Scientist: The target is a bacterial AlpA family phage regulatory protein: MGTETDRIVRESERAQITGRSASQWRRDEAAGNAPLRVRLGAKAVGWKLSELLNWVSSRQSVTVIPGVPYTGKKRGRPAKNHTAAA

The starting antibody Fv, numbered sequentially along each heavy (HC) and light (LC) chain, is: VH: EVQLVESGGGVVQPGGSLRLSCAASGFTFSDYQMHWVRQAPGKGLEWVSVINGDGSKTYYADSVKGRFSISRDDSKNSLYLQMNSLRTEDTALYYCAKRGFDDGDDDDDDLNALDVWGQGTTVTVSS VL: QSVLTQPPSASGTPGQRVTISCSGSSSIIGRRFINWYQQLPGTAPKLLIYSDSNRPSGVPDRFSGSKSGTSASLAISGLQSEDEADYYCAAFETNRYVVFGGGTKLTVL

Predicted complex (target, then binder):
Amino acid sequence: MGTETDRIVRESERAQITGRSASQWRRDEAAGNAPLRVRLGAKAVGWKLSELLNWVSSRQSVTVIPGVPYTGKKRGRPAKNHTAAA
Amino acid sequence: EVQLVESGGGVVQPGGSLRLSCAASGFTFSDYQMHWVRQAPGKGLEWVSVINGDGSKTYYADSVKGRFSISRDDSKNSLYLQMNSLRTEDTALYYCAKRGFDDGDDDDDDLNALDVWGQGTTVTVSS
Amino acid sequence: QSVLTQPPSASGTPGQRVTISCSGSSSIIGRRFINWYQQLPGTAPKLLIYSDSNRPSGVPDRFSGSKSGTSASLAISGLQSEDEADYYCAAFETNRYVVFGGGTKLTVL
Repeated sequence: MGTETDRIVRESERAQITGRSASQWRRDEAAGNAPLRVRLGAKAVGWKLSELLNWVSSRQSVTVIPGVPYTGKKRGRPAKNHTAAA
Repeated sequence: EVQLVESGGGVVQPGGSLRLSCAASGFTFSDYQMHWVRQAPGKGLEWVSVINGDGSKTYYADSVKGRFSISRDDSKNSLYLQMNSLRTEDTALYYCAKRGFDDGDDDDDDLNALDVWGQGTTVTVSS
Repeated sequence: QSVLTQPPSASGTPGQRVTISCSGSSSIIGRRFINWYQQLPGTAPKLLIYSDSNRPSGVPDRFSGSKSGTSASLAISGLQSEDEADYYCAAFETNRYVVFGGGTKLTVL
């Protein structure tokens, strides 16, 4: 639809926009890190496109340093997994 | 079995401080937004504060903003509420509560509920 | 901010059907999911209904939720003495906070 017009997005398009699997998105929702669902009717739910796009734009970029050989483990890979999950 | 157990309540004079704790078990604590809700004697439920799963966002009811601080320590599966500058109207039973999680694909499932509550811990603020 | 309004009390006799209303704006009632909590005397609240009409495991099917327009309802059919409790409707308005109704004390006569 015309540019900038908000609309309600259903699950399959939500996954395309966010790049998150259904189960990962459910965890994002449980954590309070995803936009709230919006009810469309008796059995229909979705998300506002504008809120999904805001969620996407707020993701932090990851910088990869090209040409530096990966020498392992310098960012606490496995040993800090459970404590860094927060 | 999912459990939440509050502690740290007590009797304190106006202007005093208390720190409440909520010990969580039976679920991956860091995945869930957590809430404090209180109930004054003979009154209804009043939402107090929330912290999201990664701890990066906190929000407060206007009645406690600037005086209470919510935090979490995921390595200890614990939620906290630091209460400063306490007033007599803060007297209540304080509950911690977990936001629900449903990993089904059903379009009518809802993750926006407080599905598990603790038993509460009592805070009494009196002179 | 949004407000959810409930009658302060309701009553019925065993075997009756009782309804408890929850009124609010179309933005909260029409767009958000309404949950219901039961608080038995001296106990913590327990989730009774979520997502407007769904029952968690262990909640008897005589409890049902519905909504229409600017009102949500909790219905209890086949009323039993153990149903005597306080009932709260609630909704997440944002990821920032939960709105609770004022609560309804149900008396079983």

Colleague: Every structure and outcome here is a computed prediction, plausible but not confirmed by measurement.

Scientist: What does HC Y32F + F101L do?

Colleague: HC Tyr32, in CDR-H1, rests against target Ala30, and HC Phe101, in CDR-H3, lies against target Arg26 and Ala30. The modelled interaction is essentially unchanged, so the starting design remains the parent sequence. The pose shifts, but both replacements keep the same partners, suggesting that other nonpolar side chains can cover this helix.

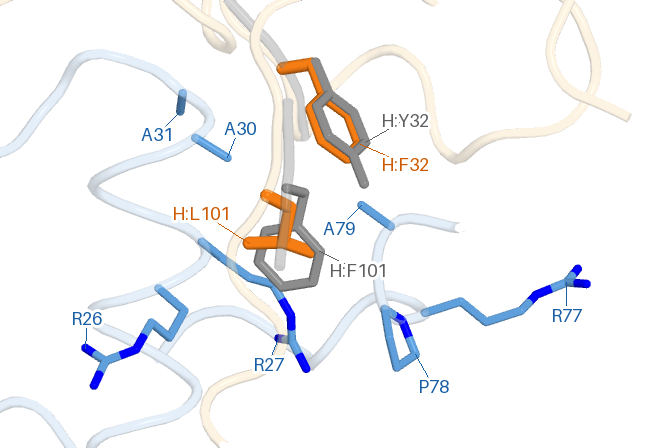
HC Y32F + F101L near target Arg26 and Ala30, with the old binder overlaid on the new pose, old side chains gray, new ones orange and target residues blue. In every panel, a dashed line is a polar contact in that particular model; the text goes by what most predictions agree on, which may be fewer bonds.

Scientist: How about HC Q33V + D107Y + D108E + LC F33Y?

Colleague: HC Gln33 shares a backbone hydrogen bond with target Ala30, Asp107 grazes target Arg37, Lys43 and Val45, and Asp108 forms a salt bridge with Lys43. LC Phe33 covers target Arg37, Arg39 and Val45. The mutant comes out far behind in the prediction. It has no reliable pose, and the mutations' effects cannot be separated.

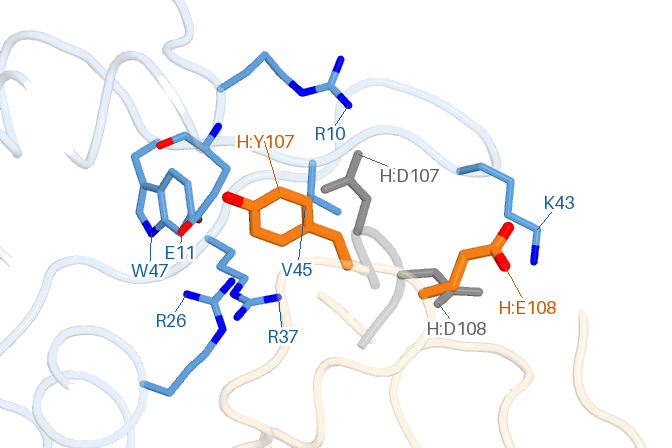
HC D107Y + D108E overlaid on the earlier pose, near target Arg37, Lys43 and Val45.

Scientist: And HC D31E + D108T?

Colleague: HC Asp31 bonds backbone to backbone with target Ala31, while Asp108 has that Lys43 salt bridge. The modelled interaction gets stronger, and this becomes the parent sequence. Glu31 keeps the backbone bond, and Thr108 has no lasting contact. In the shifted pose, HC Asp102 pairs with target Arg26 as HC Phe101 leaves it, and LC Asn95 bonds to the target's Gly32 backbone. These gains may outweigh the lost bridge, though neither mutation can be credited alone.

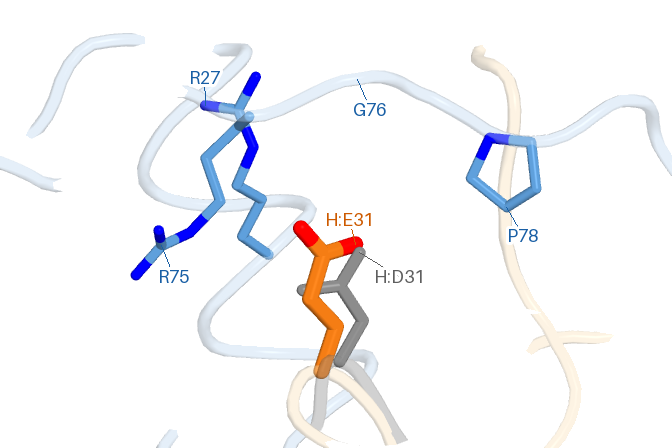
HC D31E near target Arg27 and Arg75, with the old binder overlaid on the new pose.

Scientist: What happens with HC D103Q + LC R32W?

Colleague: HC Asp103 has no regular partner, and LC Arg32, in CDR-L1, leans on target Leu36. This pair falls behind in the prediction, with its placement uncertain. A rigid indole might fit poorly where flexible arginine sat, but the HC mutation could also contribute.

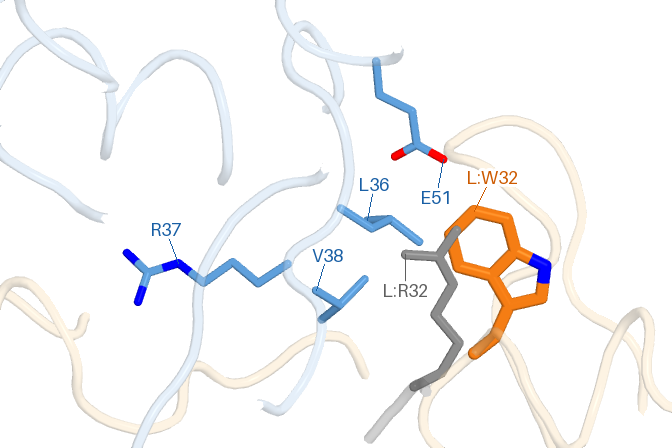
LC R32W beside target Leu36, Arg37 and Glu51.

Scientist: What about LC D52W alone?

Colleague: LC Asp52, in CDR-L2, makes a salt bridge with target Arg39. The modelled interaction gets weaker. Tryptophan lies against Arg39 but cannot balance its charge. The pose moves, costing the HC Asp109 bridge to target Arg37 and the bonds from HC Asn52 and LC Asn95 to the target's Gly32 backbone. The ring's bulk probably disturbs the wider fit.

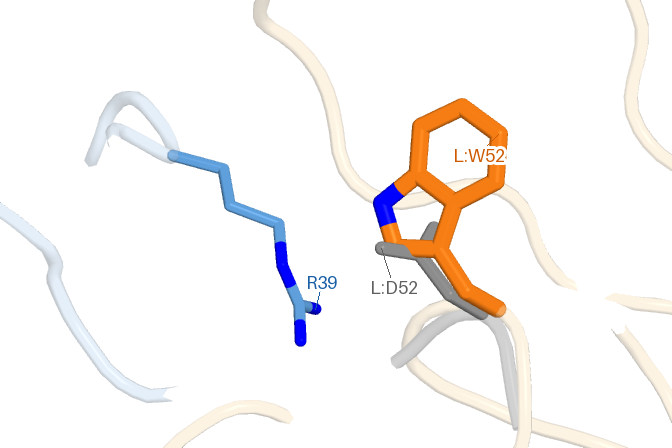
LC D52W at target Arg39, with the old binder overlaid on the new pose.

Scientist: Take HC G53L + D109A + N112R + LC R32S.

Colleague: HC Gly53, in CDR-H2, has a backbone bond with target Ala31. HC Asp109 pairs with target Arg37, HC Asn112 brushes Leu36 and Arg37, and LC Arg32 meets Leu36. Here the modelled interaction gets much weaker, and no dependable pose emerges. Crowding at Gly53 is one possible cause, and added positive charge near Arg37 is another.

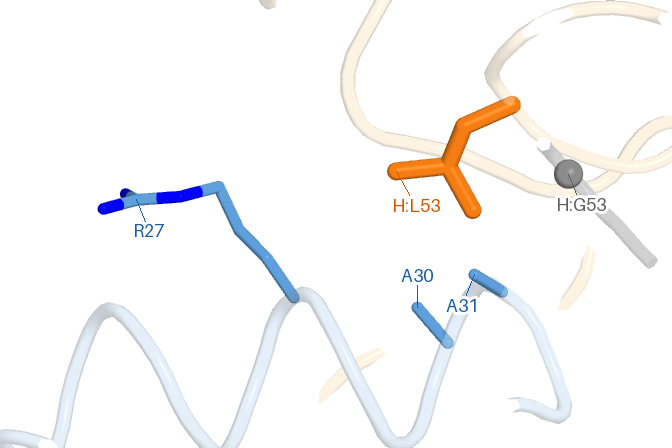
HC G53L near target Ala30 and Ala31.

Scientist: Where does HC E31I + R99F land?

Colleague: HC Glu31 holds the backbone bond with target Ala31, and Arg99, at the base of CDR-H3, lightly touches target Glu29, Ala30, Gly32 and Leu36. It lands far behind in the prediction, without a trustworthy arrangement. Replacing charged side chains with bulky nonpolar ones may disturb the loops facing this helix end.

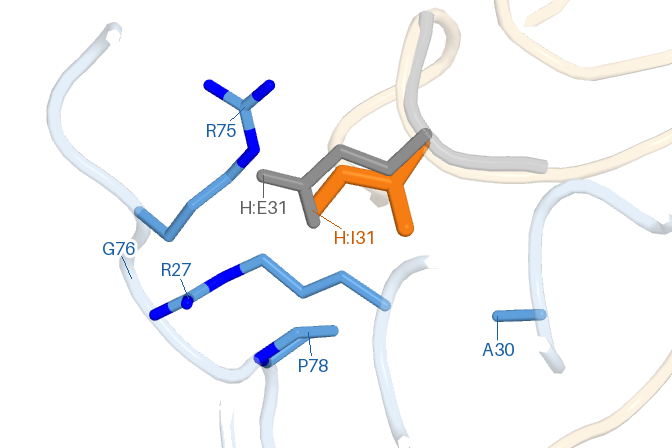
HC E31I overlaid on the earlier pose, near target Arg27 and Ala30.

Scientist: How does LC N95L fare?

Colleague: LC Asn95, in CDR-L3, hydrogen-bonds to the backbone of target Gly32 and Ala34 and touches Leu36. The modelled interaction weakens. Leucine settles against target Ala34, Pro35 and Leu36, but its side chain cannot hydrogen-bond. The pose shifts, and HC Asn52, Asp109 and Leu111 lose contacts too. In this pose, the exposed target backbone seems to prefer a polar partner.

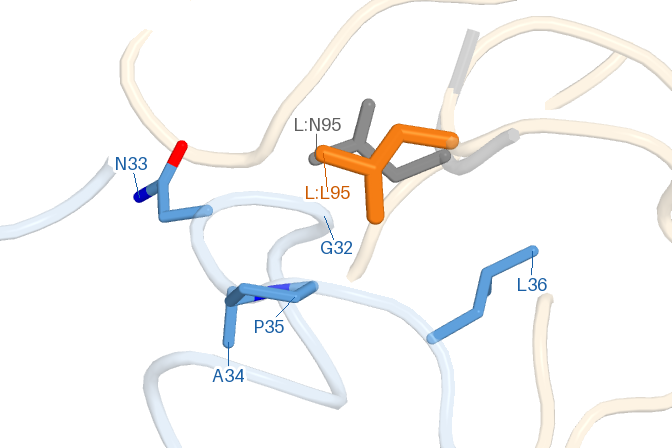
LC N95L along the target loop from Gly32 to Leu36.

Scientist: And HC D103T + LC N95Y?

Colleague: HC Asp103 still lacks a steady partner, and LC Asn95 has those same bonds to the target loop. This mutant comes out behind in the prediction, its pose unresolved. Tyrosine may be too long to reproduce asparagine's bonds, although its effect is not isolated.

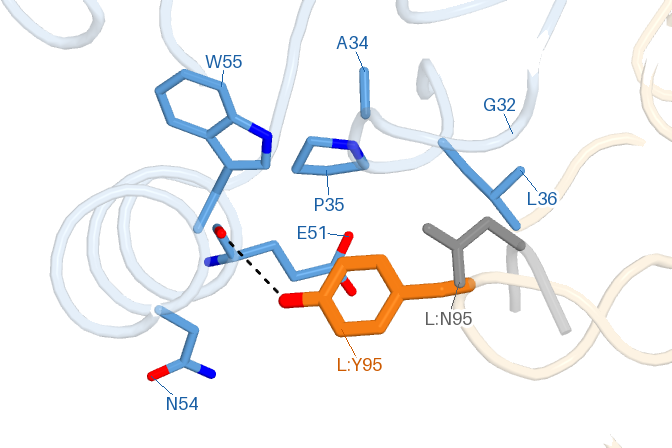
LC N95Y near target Gly32, Ala34 and Leu36.

Scientist: What does HC N112F do by itself?

Colleague: HC Asn112 only skims target Leu36 and Arg37. With phenylalanine there, the modelled interaction gets weaker and the docking becomes uncertain. Such light contacts explain little, but there may be no room for a ring at this end of CDR-H3.

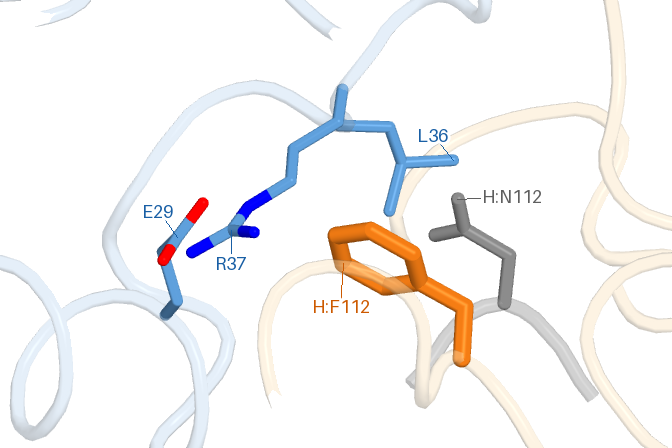
HC N112F near target Glu29, Leu36 and Arg37.

Scientist: What about HC G100P + LC F33L?

Colleague: HC Gly100 just reaches target Ala30, while LC Phe33 spreads over target Arg37, Val38, Arg39 and Val45. The prediction puts this mutant far behind, with no convincing pose. Proline could restrict the CDR-H3 backbone and leucine offers less flat surface, but their shares are unknown.

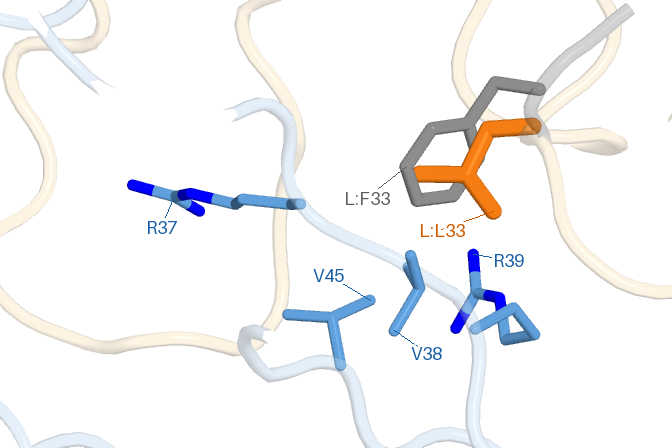
LC F33L facing target Arg37, Val38, Arg39 and Val45.

Scientist: And LC F33G + P56R?

Colleague: LC Phe33 covers that same patch, and Pro56 has no consistent target contact. The prediction comes out about level, so the parent sequence stays. Neither new residue holds the target. The pose shifts, LC Ser51 and Asp52 lose their bonds to target Arg39, and HC Asp102 loses its close fit against Arg26. A new bond from HC Asn112 to the Arg37 backbone may compensate. Apparently neither the ring nor the Arg39 bridge is indispensable.

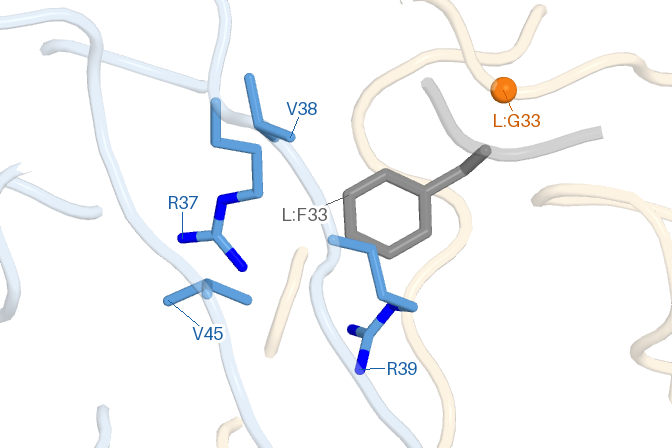
LC F33G facing target Arg37, Val38, Arg39 and Val45.

Scientist: What happens with LC R31L?

Colleague: LC Arg31 makes only glancing contact with target Arg37, Val38 and Arg39. The mutant comes out ahead in the prediction and becomes the parent sequence. Leu31 bonds backbone to backbone with Arg39. In the adjusted pose, LC Arg32 and HC Asp109 gain backbone-mediated bonds with Arg37, and HC Thr108 meets target Lys43. The Asp109 salt bridge goes, as do HC Leu111's contacts with target Glu29 and Ala30. Removing a positive charge beside target arginines plausibly lets the loop settle closer.

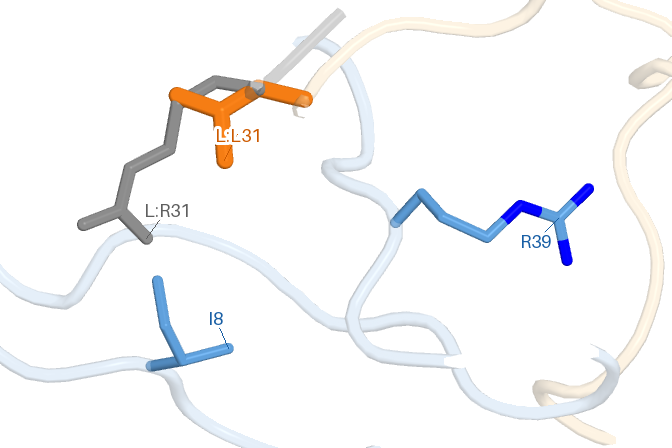
LC R31L with target Ile8 and Arg39.

Scientist: How about HC Y32F + D54N?

Colleague: HC Tyr32 rests on target Ala30, and Asp54, in CDR-H2, grazes target Asn33. The modelled interaction strengthens, and both mutations join the parent sequence. Phe32 keeps its contact and Asn54 remains peripheral, but HC Asn52 now meets target Ala31 and HC Gly53 gains a backbone bond to Asn33. CDR-H2 seems better seated. Y32F appeared earlier in a neutral pair, which hints at D54N without isolating it.

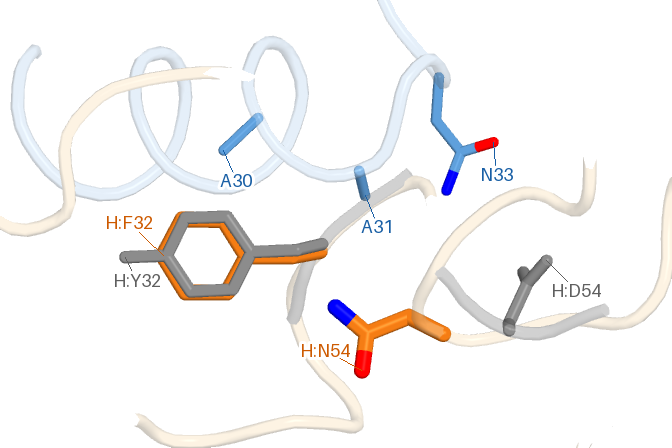
HC Y32F + D54N around target Ala30, Ala31 and Asn33.

Scientist: What about HC F101P + D103R + D106Y + LC E93D?

Colleague: HC Phe101 and Asp103 have no stable contacts at this point. HC Asp106 bonds through its backbone to target Arg37, and LC Glu93 brushes target Leu36. This mutant moves ahead in the prediction, and all four mutations carry forward.

Tyr106 keeps the backbone bond, hydrogen-bonds to target Glu11 and Arg14, and nestles against Glu11, Ala22, Arg26 and Arg37. Pro101 and Arg103 make no steady contact, and Asp93 stays marginal. As the pose shifts, HC Thr108 bonds to target Arg39 and LC Thr94 to target Glu51, while LC Asn95 releases its loop. Tyrosine's ring and hydroxyl make it the likeliest contributor, though it is never changed alone.

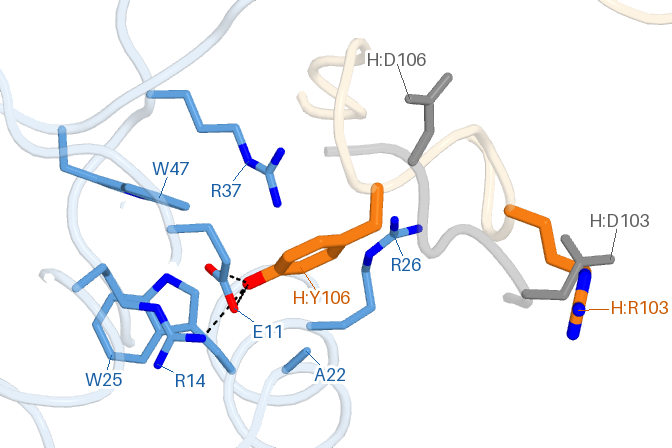
HC D106Y + D103R with target Glu11, Arg14, Ala22, Arg26 and Arg37.

Scientist: And HC N54M + Y106R + L111G + LC F33L?

Colleague: HC Asn54 skims target Ala31 and Asn33, Tyr106 fills the site just described, and Leu111 has no firm partner. LC Phe33 covers target Arg37 through Arg39 and Val45. The modelled interaction gets far weaker.

Arg106 retains only Glu11, Met54 touches Ala31, Gly111 makes no steady contact, and Leu33 loses Val38. HC Thr108 releases target Arg39 and Lys43, and HC Arg99 leaves Ala30. New salt bridges from HC Asp102 to target Arg37 and HC Asp107 to target Arg10 do not make up for this, and Asp102 also nears the like-charged target Glu29. Arginine probably suits Tyr106's arginine-lined site poorly, but the other mutations may contribute.

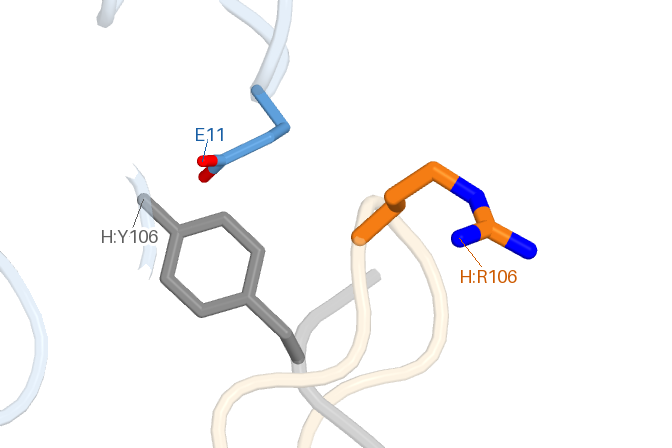
HC Y106R at target Glu11, with the old binder overlaid on the new pose.

Scientist: Which design is best overall?

Colleague: The one carrying HC D31E + Y32F + D54N + F101P + D103R + D106Y + D108T and LC R31L + E93D. It comes out far ahead of the start in the prediction, with a confidently modelled interface.

Its sequence is: VH: EVQLVESGGGVVQPGGSLRLSCAASGFTFSEFQMHWVRQAPGKGLEWVSVINGNGSKTYYADSVKGRFSISRDDSKNSLYLQMNSLRTEDTALYYCAKRGPDRGDYDTDDLNALDVWGQGTTVTVSS VL: QSVLTQPPSASGTPGQRVTISCSGSSSIIGLRFINWYQQLPGTAPKLLIYSDSNRPSGVPDRFSGSKSGTSASLAISGLQSEDEADYYCAAFDTNRYVVFGGGTKLTVL

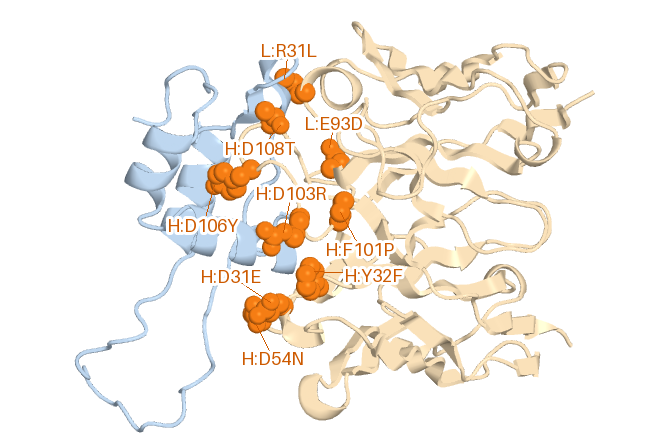
The final complex, with the target pale blue, the binder pale orange and side chains that differ from the start as orange spheres.

Scientist: So what does this target want from a binder?

Colleague: The predictions favor backbone hydrogen bonds in two regions. HC Glu31, Gln33 and Gly53, helped by the polar Asn52, grip target Ala30 through Asn33, with HC Phe32 covering Ala30. HC Tyr106, Thr108 and Asp109, with LC Leu31 and Arg32, hold target Arg37 and Arg39.

They also favor a hydroxyl-bearing ring at HC 106, reaching target Glu11 and Arg14, and a neutral side chain at LC 31. LC Asp52 complements target Arg39, LC Arg32 and Thr94 engage target Glu51, and LC Phe33 and Phe92 cover target Val45 and Leu36, although Phe33 can be spared in some contexts.

They disfavor tryptophan at LC 52, phenylalanine at HC 112 and, while it bonds to the target loop, replacing LC Asn95 with leucine. Combined mutants also suggest caution with proline at HC 100, bulk at HC 53 and arginine at HC 106. Individual salt bridges appear expendable when the overall fit improves.